Scientist: The target is a bacterial DUF1257 domain-containing protein, with this sequence: MSHFTTIKTQIKDVAALRSAITELGLELLPNTTARGYVSQTMKGDYVVRLKGPYDIAVNRQPDGTFGLTTDWWDGHVAQEVGPNFGRLLQLYGVHKATAEARKKGMSVQRKPQPNGSIKLVLATL

The starting minibinder is: MIKIKVDGEFVKVKKVPYPDGGYVLYNEETGDLFQFLSSDNDIVLPKYFITTKGEKIWLVDVKVDDEDDLVIEFANLN

Predicted starting complex, target first:
Amino acid sequence: MSHFTTIKTQIKDVAALRSAITELGLELLPNTTARGYVSQTMKGDYVVRLKGPYDIAVNRQPDGTFGLTTDWWDGHVAQEVGPNFGRLLQLYGVHKATAEARKKGMSVQRKPQPNGSIKLVLATL
Amino acid sequence: MIKIKVDGEFVKVKKVPYPDGGYVLYNEETGDLFQFLSSDNDIVLPKYFITTKGEKIWLVDVKVDDEDDLVIEFANLN
Repeated sequence: MSHFTTIKTQIKDVAALRSAITELGLELLPNTTARGYVSQTMKGDYVVRLKGPYDIAVNRQPDGTFGLTTDWWDGHVAQEVGPNFGRLLQLYGVHKATAEARKKGMSVQRKPQPNGSIKLVLATL
Repeated sequence: MIKIKVDGEFVKVKKVPYPDGGYVLYNEETGDLFQFLSSDNDIVLPKYFITTKGEKIWLVDVKVDDEDDLVIEFANLN
């Protein structure tokens, strides 16, 4: 009956996750339920509210990282965050790298690449 | 410097300059190309890299370690 699938990530930084989610035009909601196939629901420490019919539940794992749980049915979720959360995790990494560079007094400029990668150009201020 | 982890393990990375400028980073032991095309001041973050066997290995984290090195982590999610 459950179509929910959990992918373990290395996400520990909620602020970077929120920044990635906000960049996608989505909301990261605390302590609520994620929608799934056939009106199934899952409780999340956070929930990414998606524009399609299904959401992403974000739950802390015993090792302190977050697992991402969602229903991949019919491509709705993949369309918004990429297969295997690829676009979401890419943006999470971009925000993490940007924050770290700025701590070191560096400027960061993004340049999207034709292959879908994101280049970060760093310069000392 | 840039360090690469795959499925929780650090890999040996070789950095080779292109004739036209920029660099490629690859796994010295497997030949896997990480598809980094950078100058000395660039970082390239893909969604995944493709192994020599055609497998997609997905970006799962970026962080800075105690040595101020950038650690980019990928994992097989399939």

Colleague: All the structures and outcomes here are computed predictions, and none has been checked by experiment.

Scientist: The first step is P46I in the binder. This loop proline only grazes target Q90 and S117. What happens?

Colleague: The variant is predicted to bind much more weakly, so the start remains the running best. It cannot be placed reliably on the target. Proline's light contacts don't explain that, though its ring may hold the loop in a useful shape.

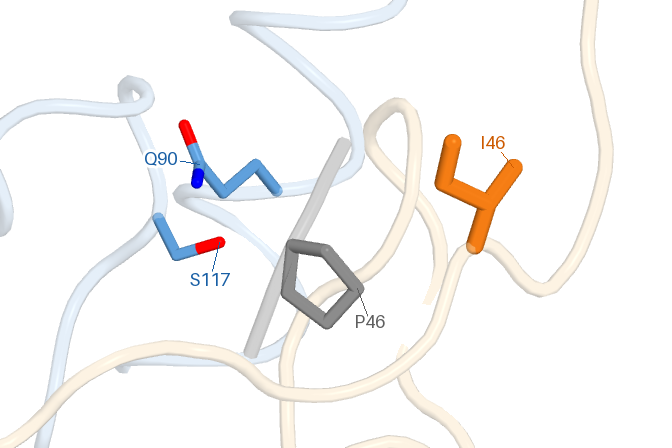
P46I, overlaid on the earlier design's pose, with the old side chain in gray, the new one in orange and target Q90 and S117 in blue. Dashes in these pictures mark polar contacts in a single prediction; the text goes by what most predictions agree on, which may be fewer bonds.

Scientist: What about L45W? This strand 5 leucine rests against target V94 and L120, while its backbone hydrogen-bonds to target Q90 and I118.

Colleague: That swap is computed to be highly unfavorable, and we keep leucine. No dependable binding geometry emerges. Tryptophan is probably too bulky for this hydrophobic spot, where backbone bonds leave the strand little freedom to move aside.

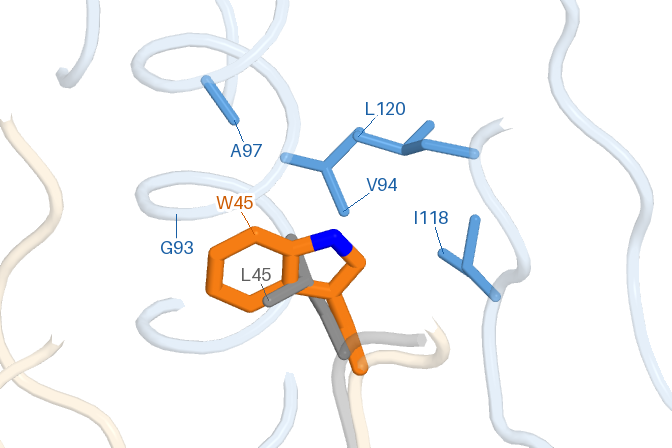
L45W among target G93, V94, A97, I118 and L120.

Scientist: On binder strand 7, V64 touches target E100. How does V64M fare?

Colleague: It is predicted to bind far more tightly and becomes the running best. Methionine lies against target E100, A101, K104 and M106, and its backbone hydrogen-bonds to E100. The longer, flexible side chain seems to reach nonpolar surface along the target helix that valine cannot, including the carbon stems of charged residues.

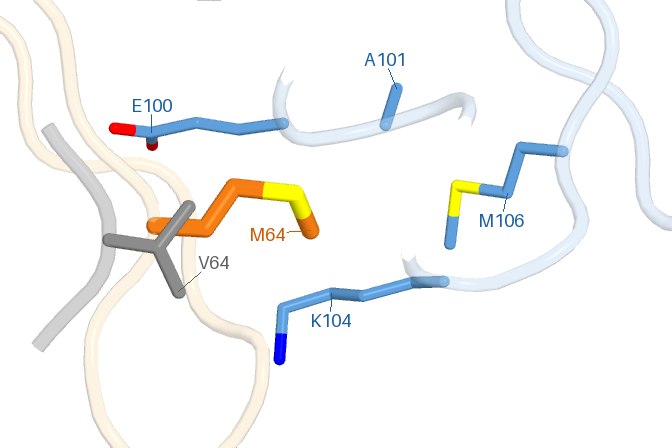
V64M with target E100, A101, K104 and M106.

Scientist: Binder loop residue K47 lies along target G86, R87 and Q90. What does K47H do?

Colleague: It is predicted to be neutral, so lysine stays. Histidine meets the same residues and adds a hydrogen bond to target Q90. Covering this patch may matter more than carrying a full positive charge.

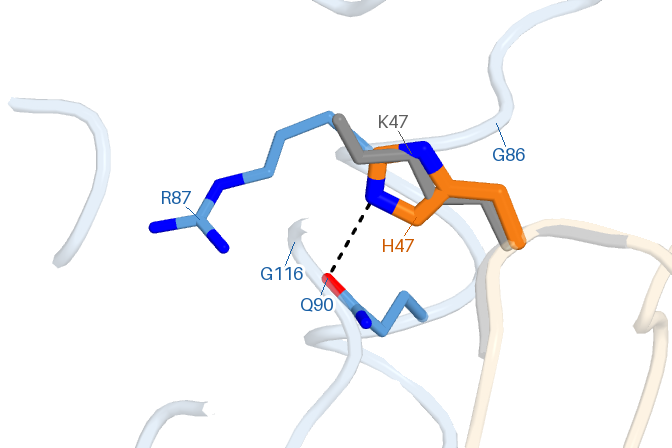
K47H beside target G86, R87, Q90 and G116.

Scientist: Next is V44R+D68E+E73K. On strand 5, V44 contacts target K119. On strand 8, D68 forms a salt bridge with target K104, and E73 brushes target Q10.

Colleague: The modelled interaction gets weaker, and the set is dropped. R44 hydrogen-bonds to target Q113 but brings positive charge close to K119. E68 touches target K104 without the salt bridge, and K73 remains peripheral. Poorer charge pairing is a plausible cause, although no swap is isolated.

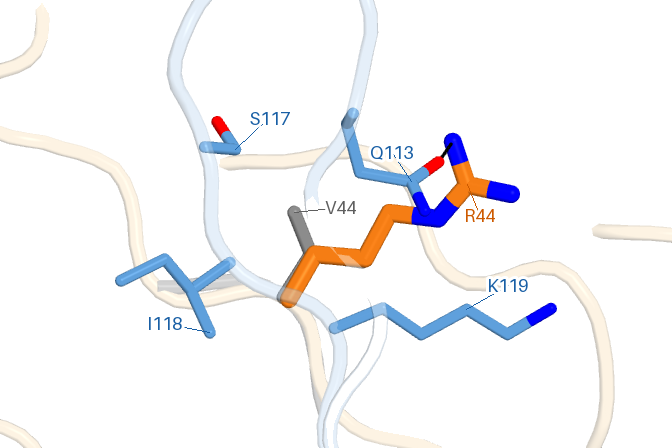
V44R near target Q113, S117, I118 and K119.

Scientist: And L45M+P46D? Binder L45 sits against target V94 and L120, with P46 lightly touching target Q90 and S117.

Colleague: This pair is expected to reduce affinity sharply. M45 keeps the backbone bonds and meets target G93 and V94, but loses L120. D46 hydrogen-bonds to target S117, while binder D61 loses its salt bridge to target K96. A poorer hydrophobic fit, a looser loop or both could be responsible.

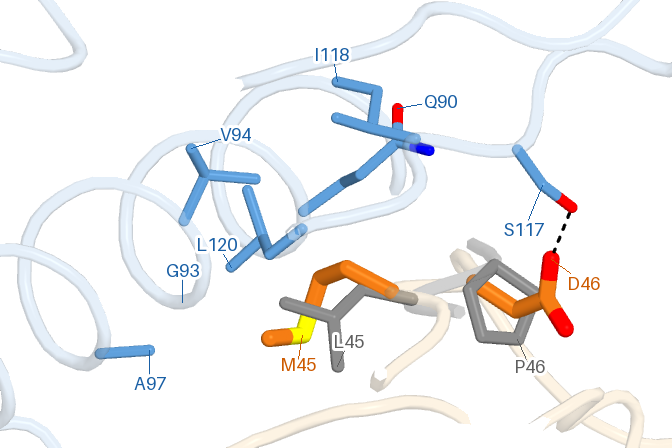
L45M+P46D with target Q90, G93, V94, S117, I118 and L120.

Scientist: Consider I43E+L77K. On strand 5, I43 pairs its backbone with target L120 and also leans on that residue. Loop residue L77 contacts target I7 and N84.

Colleague: Together they are predicted to be strongly deleterious. E43 retains the backbone bond but loses the packing. K77 keeps leucine's partners and hydrogen-bonds to the backbone of target N84. Elsewhere, binder N41 loses its backbone bond to target L122. Placing charges against hydrophobic surface is probably costly, though the blame can't be divided.

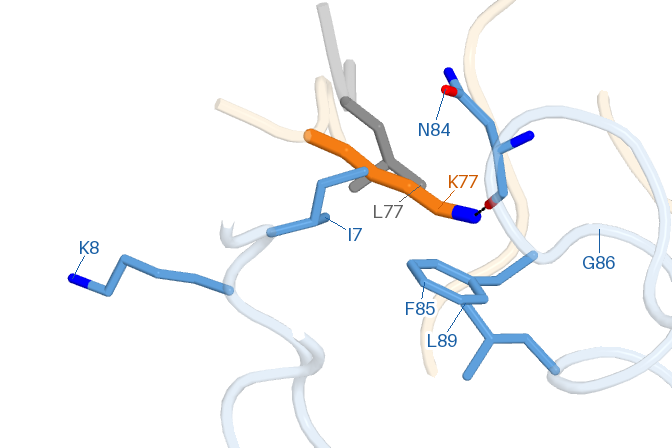
L77K near target I7, K8, N84 and L89.

Scientist: What of Q35M+V62I? Q35, on strand 4, has no lasting contact with the target, while V62, on strand 7, nestles against target G93 and A97.

Colleague: Much weaker binding is predicted, with no trustworthy placement of the binder. Glycine and alanine let a helix approach closely, so even one extra carbon at binder position 62 might crowd it. An effect of Q35M on the binder's fold is also possible.

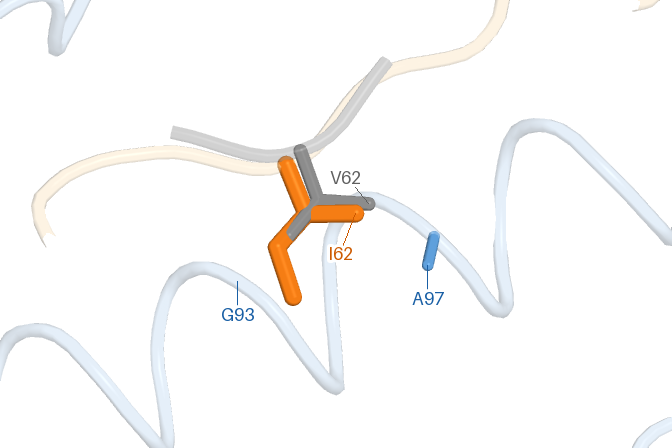
V62I with target G93 and A97.

Scientist: Also on binder strand 7, L59 makes only glancing contact with target L89 and Q90. How does L59F do?

Colleague: It is computed to be very unfavorable. Yet phenylalanine makes fuller contact with target L89, Q90 and G93, and the backbone of binder V62 gains a hydrogen bond to target K96. The contacts don't explain this result, and more of them need not mean a better fit.

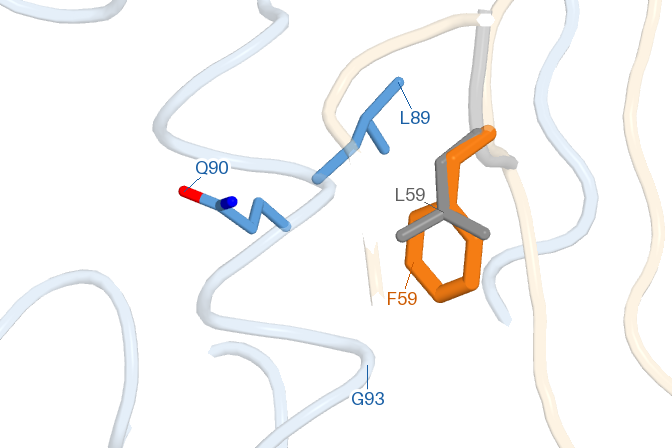
L59F beside target L89, Q90 and G93.

Scientist: Then L59V+L77F? It changes that same leucine, along with the binder leucine that touches target I7 and N84.

Colleague: The modelled interaction gets far weaker. V59 skims target L89 and G93, and F77 meets target I7, T9 and L89. The binder shifts, separating its L45, K47 and W58 from target L120, R87 and P83, respectively. That displacement may be the cost, and either swap could cause it.

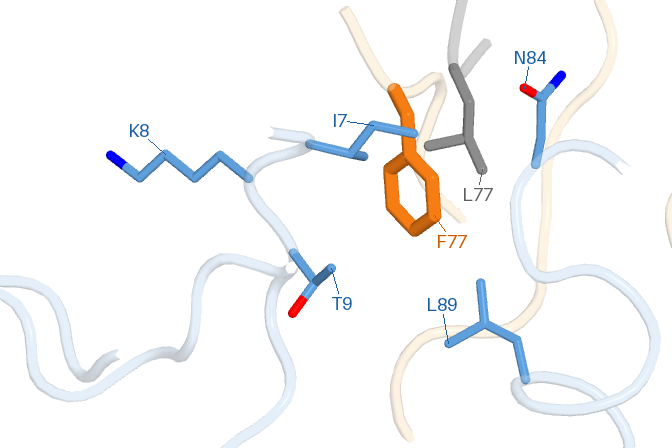
L77F among target I7, K8, T9, N84 and L89.

Scientist: Now D42S+N78Y. On strand 5, D42 has a salt bridge to target K119, and loop residue N78 hydrogen-bonds to target N84.

Colleague: These are expected to leave affinity about unchanged, and neither is carried forward. S42 touches target K119 and V121 without a salt bridge, while Y78 loses the hydrogen bond and just reaches target I7. Perhaps those polar bonds contribute little, or the new contacts compensate.

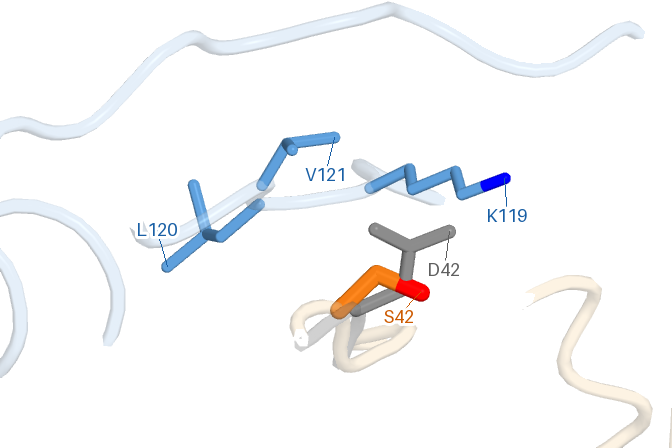
D42S with target K119, L120 and V121.

Scientist: How about N41H+K63L+E73S? Loop residue N41 pairs its backbone with target L122. K63, on strand 7, grazes target K96 and E100, and E73 grazes target Q10.

Colleague: That variant is predicted to bind much more weakly. H41 keeps the backbone bond, and L63 and S73 remain marginal. However, binder I43 moves from target L120 to L122, binder D61 loses its bridge to target K96, and binder M64 loses its hydrogen bond to target E100. The harm may therefore be indirect, with no single swap implicated.

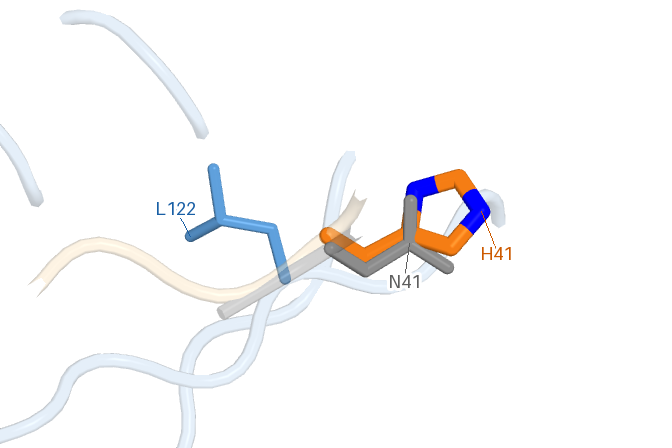
N41H next to target L122.

Scientist: The next step is D42E+D61A. D42 pairs with the charge of target K119. D61, on strand 7, touches target Q10 and bridges to target K96.

Colleague: The pair is predicted to be beneficial and joins V64M in the running best. E42 preserves its salt bridge, whereas A61 gives one up and lies against target Q10 and I11. Binder V60 gains a backbone bond to target Q10 and binder L70 meets target A97, although binder I43 and L45 lose their packing with target L120. The binder may settle closer around target Q10, but neither swap can take the credit alone.

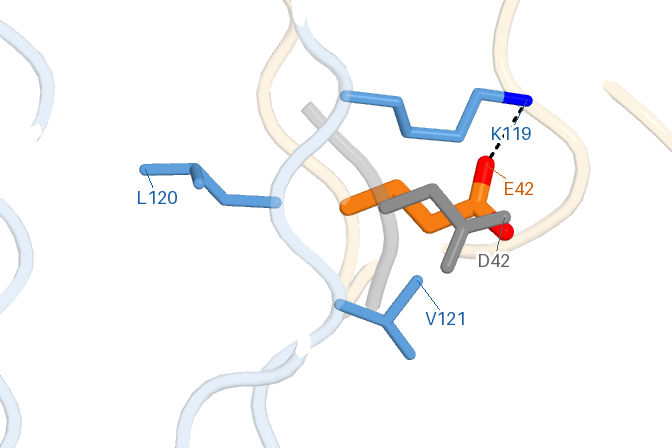
D42E beside target K119, L120 and V121.

Scientist: Binder A75, on strand 8, makes no consistent contact with the target. What comes of A75Q?

Colleague: It is computed to be neutral, so the running best keeps alanine. Glutamine only brushes target K8, presumably too lightly to matter in this setting.

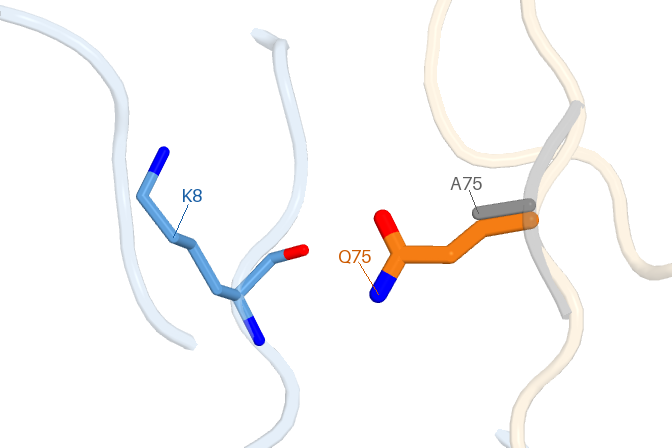
A75Q near target K8.

Scientist: And K47A, at the binder lysine that covers target G86, R87 and Q90?

Colleague: This is expected to reduce affinity greatly. Alanine reaches only target G86, and the binder also loses contacts at target Q10 and A97. Since histidine is tolerated here, the position seems to need a side chain large enough to span the patch.

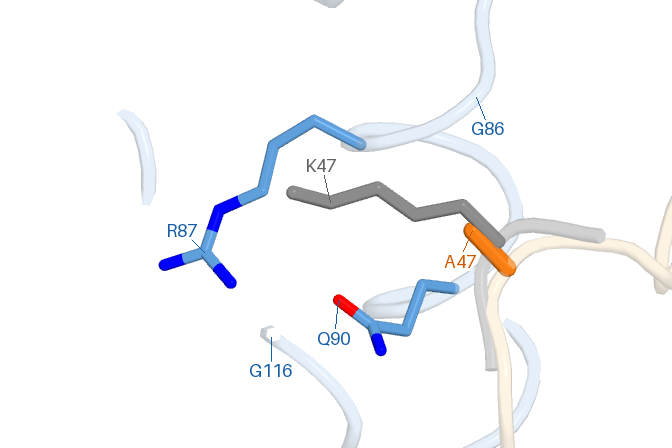
K47A with target G86, R87, Q90 and G116.

Scientist: What about A61D+L70W+A75Q? A61 touches target Q10 and I11, L70 on strand 8 touches target A97, and A75 has no regular partner.

Colleague: The modelled interaction gets stronger, making this the running best. D61 restores the salt bridge to target K96. W70 spreads over target A97, E100, A101 and L122, and Q75 hydrogen-bonds to target Q10 and the backbone of K8. Binder I43 and L45 again press against target L120, while binder V60 loses its backbone bond. The broad ring plausibly helps by spanning the target's helix and strand, but its share isn't isolated. Glutamine, neutral alone, may also contribute in this company.

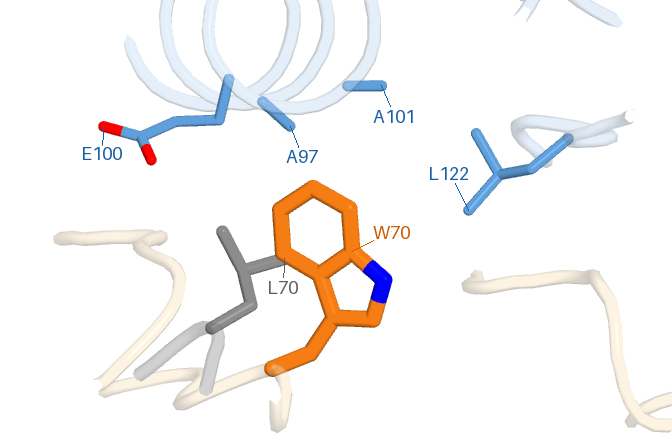
L70W among target A97, E100, A101 and L122.

Scientist: Take I43Y+W58I+D61T. I43 lies against target L120, W58 on strand 7 covers target P83, N84 and G86, and D61 engages target Q10 and K96.

Colleague: The combination is predicted to be severely deleterious. Its position on the target is too uncertain to read contacts from. Tyrosine might crowd the paired strands, isoleucine offers less surface than tryptophan, and threonine cannot form a salt bridge, so any of them could contribute.

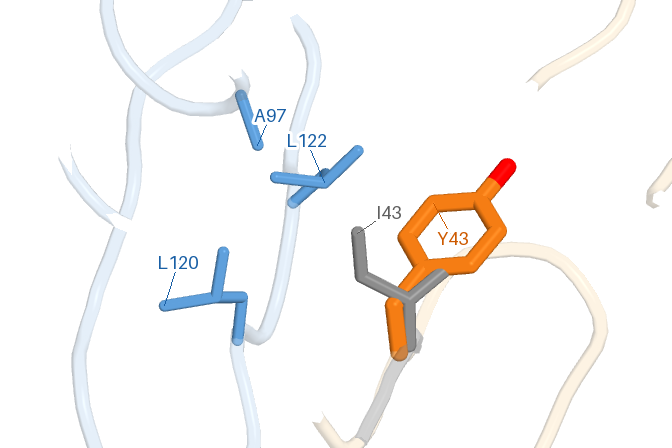
I43Y with target A97, L120 and L122.

Scientist: And N41M+L45P+M64G? N41 hydrogen-bonds to target L122. L45 pairs its backbone with target I118 and contacts V94 and L120, while M64 now rests on target E100 and K104.

Colleague: This step is computed to be highly unfavorable, and no reliable complex emerges. Proline lacks the amide hydrogen used in strand pairing, and glycine removes the methionine side chain favored earlier. Both are plausible causes, with the role of N41M unresolved.

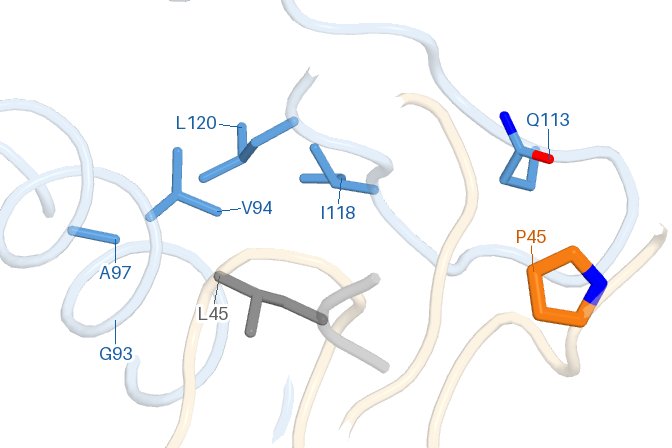
L45P, overlaid on the earlier design's pose, near target G93, V94, I118 and L120.

Scientist: What does I43V do on its own? Binder I43 has both a backbone bond and side-chain contact with target L120.

Colleague: It is predicted to bind about as tightly, so isoleucine stays. Valine preserves both interactions, although binder W70 loses touch with target E100. A slightly smaller branched hydrophobic residue apparently does the same job.

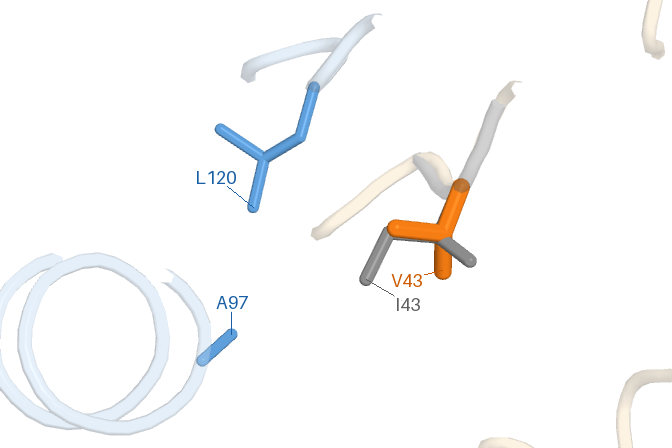
I43V beside target A97 and L120.

Scientist: Which design ranks highest overall?

Colleague: The one carrying D42E+V64M+L70W+A75Q, which is predicted to bind far more tightly than the start. Its sequence is: MIKIKVDGEFVKVKKVPYPDGGYVLYNEETGDLFQFLSSDNEIVLPKYFITTKGEKIWLVDVKMDDEDDWVIEFQNLN

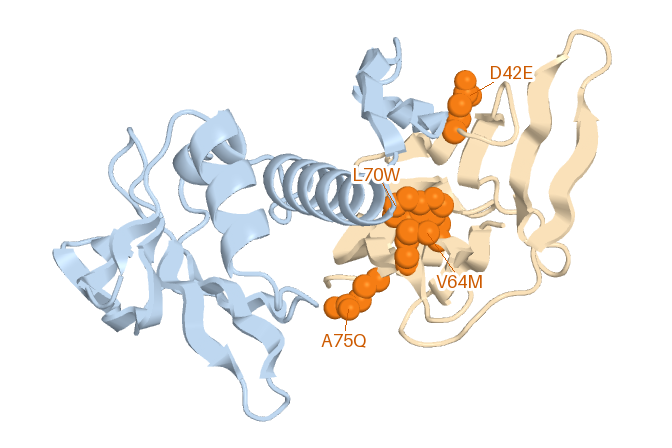
The whole final complex, with the target in pale blue, the binder in pale orange and the side chains that differ from the start as orange spheres.

Scientist: So what does this target want from a binder?

Colleague: The predictions favor backbone pairing of binder positions 41, 43 and 45 with target L122, L120 and I118. That stretch does best with isoleucine or valine at 43 and leucine at 45, followed by proline at 46 and a substantial side chain, lysine or histidine, at 47. Along the target helix from G93 to K104, they favor binder valine at 62, methionine at 64 and tryptophan at 70, with methionine the only gain shown by a single swap.

Around that core, binder W58 and L77 cover the target loop near N84, and binder Q75 supplies hydrogen bonds to target K8 and Q10. Acidic binder residues at 42, 61 and 68 face target K119, K96 and K104, although the first two bridges can be given up in some combinations.

The predictions argue against aromatic bulk at binder positions 45 and 59, replacing P46, and trimming K47 to alanine. With less certainty, because those swaps come in groups, they also disfavor charged or aromatic residues at 43 and 77, proline within the pairing strand, and positive charge next to target K119.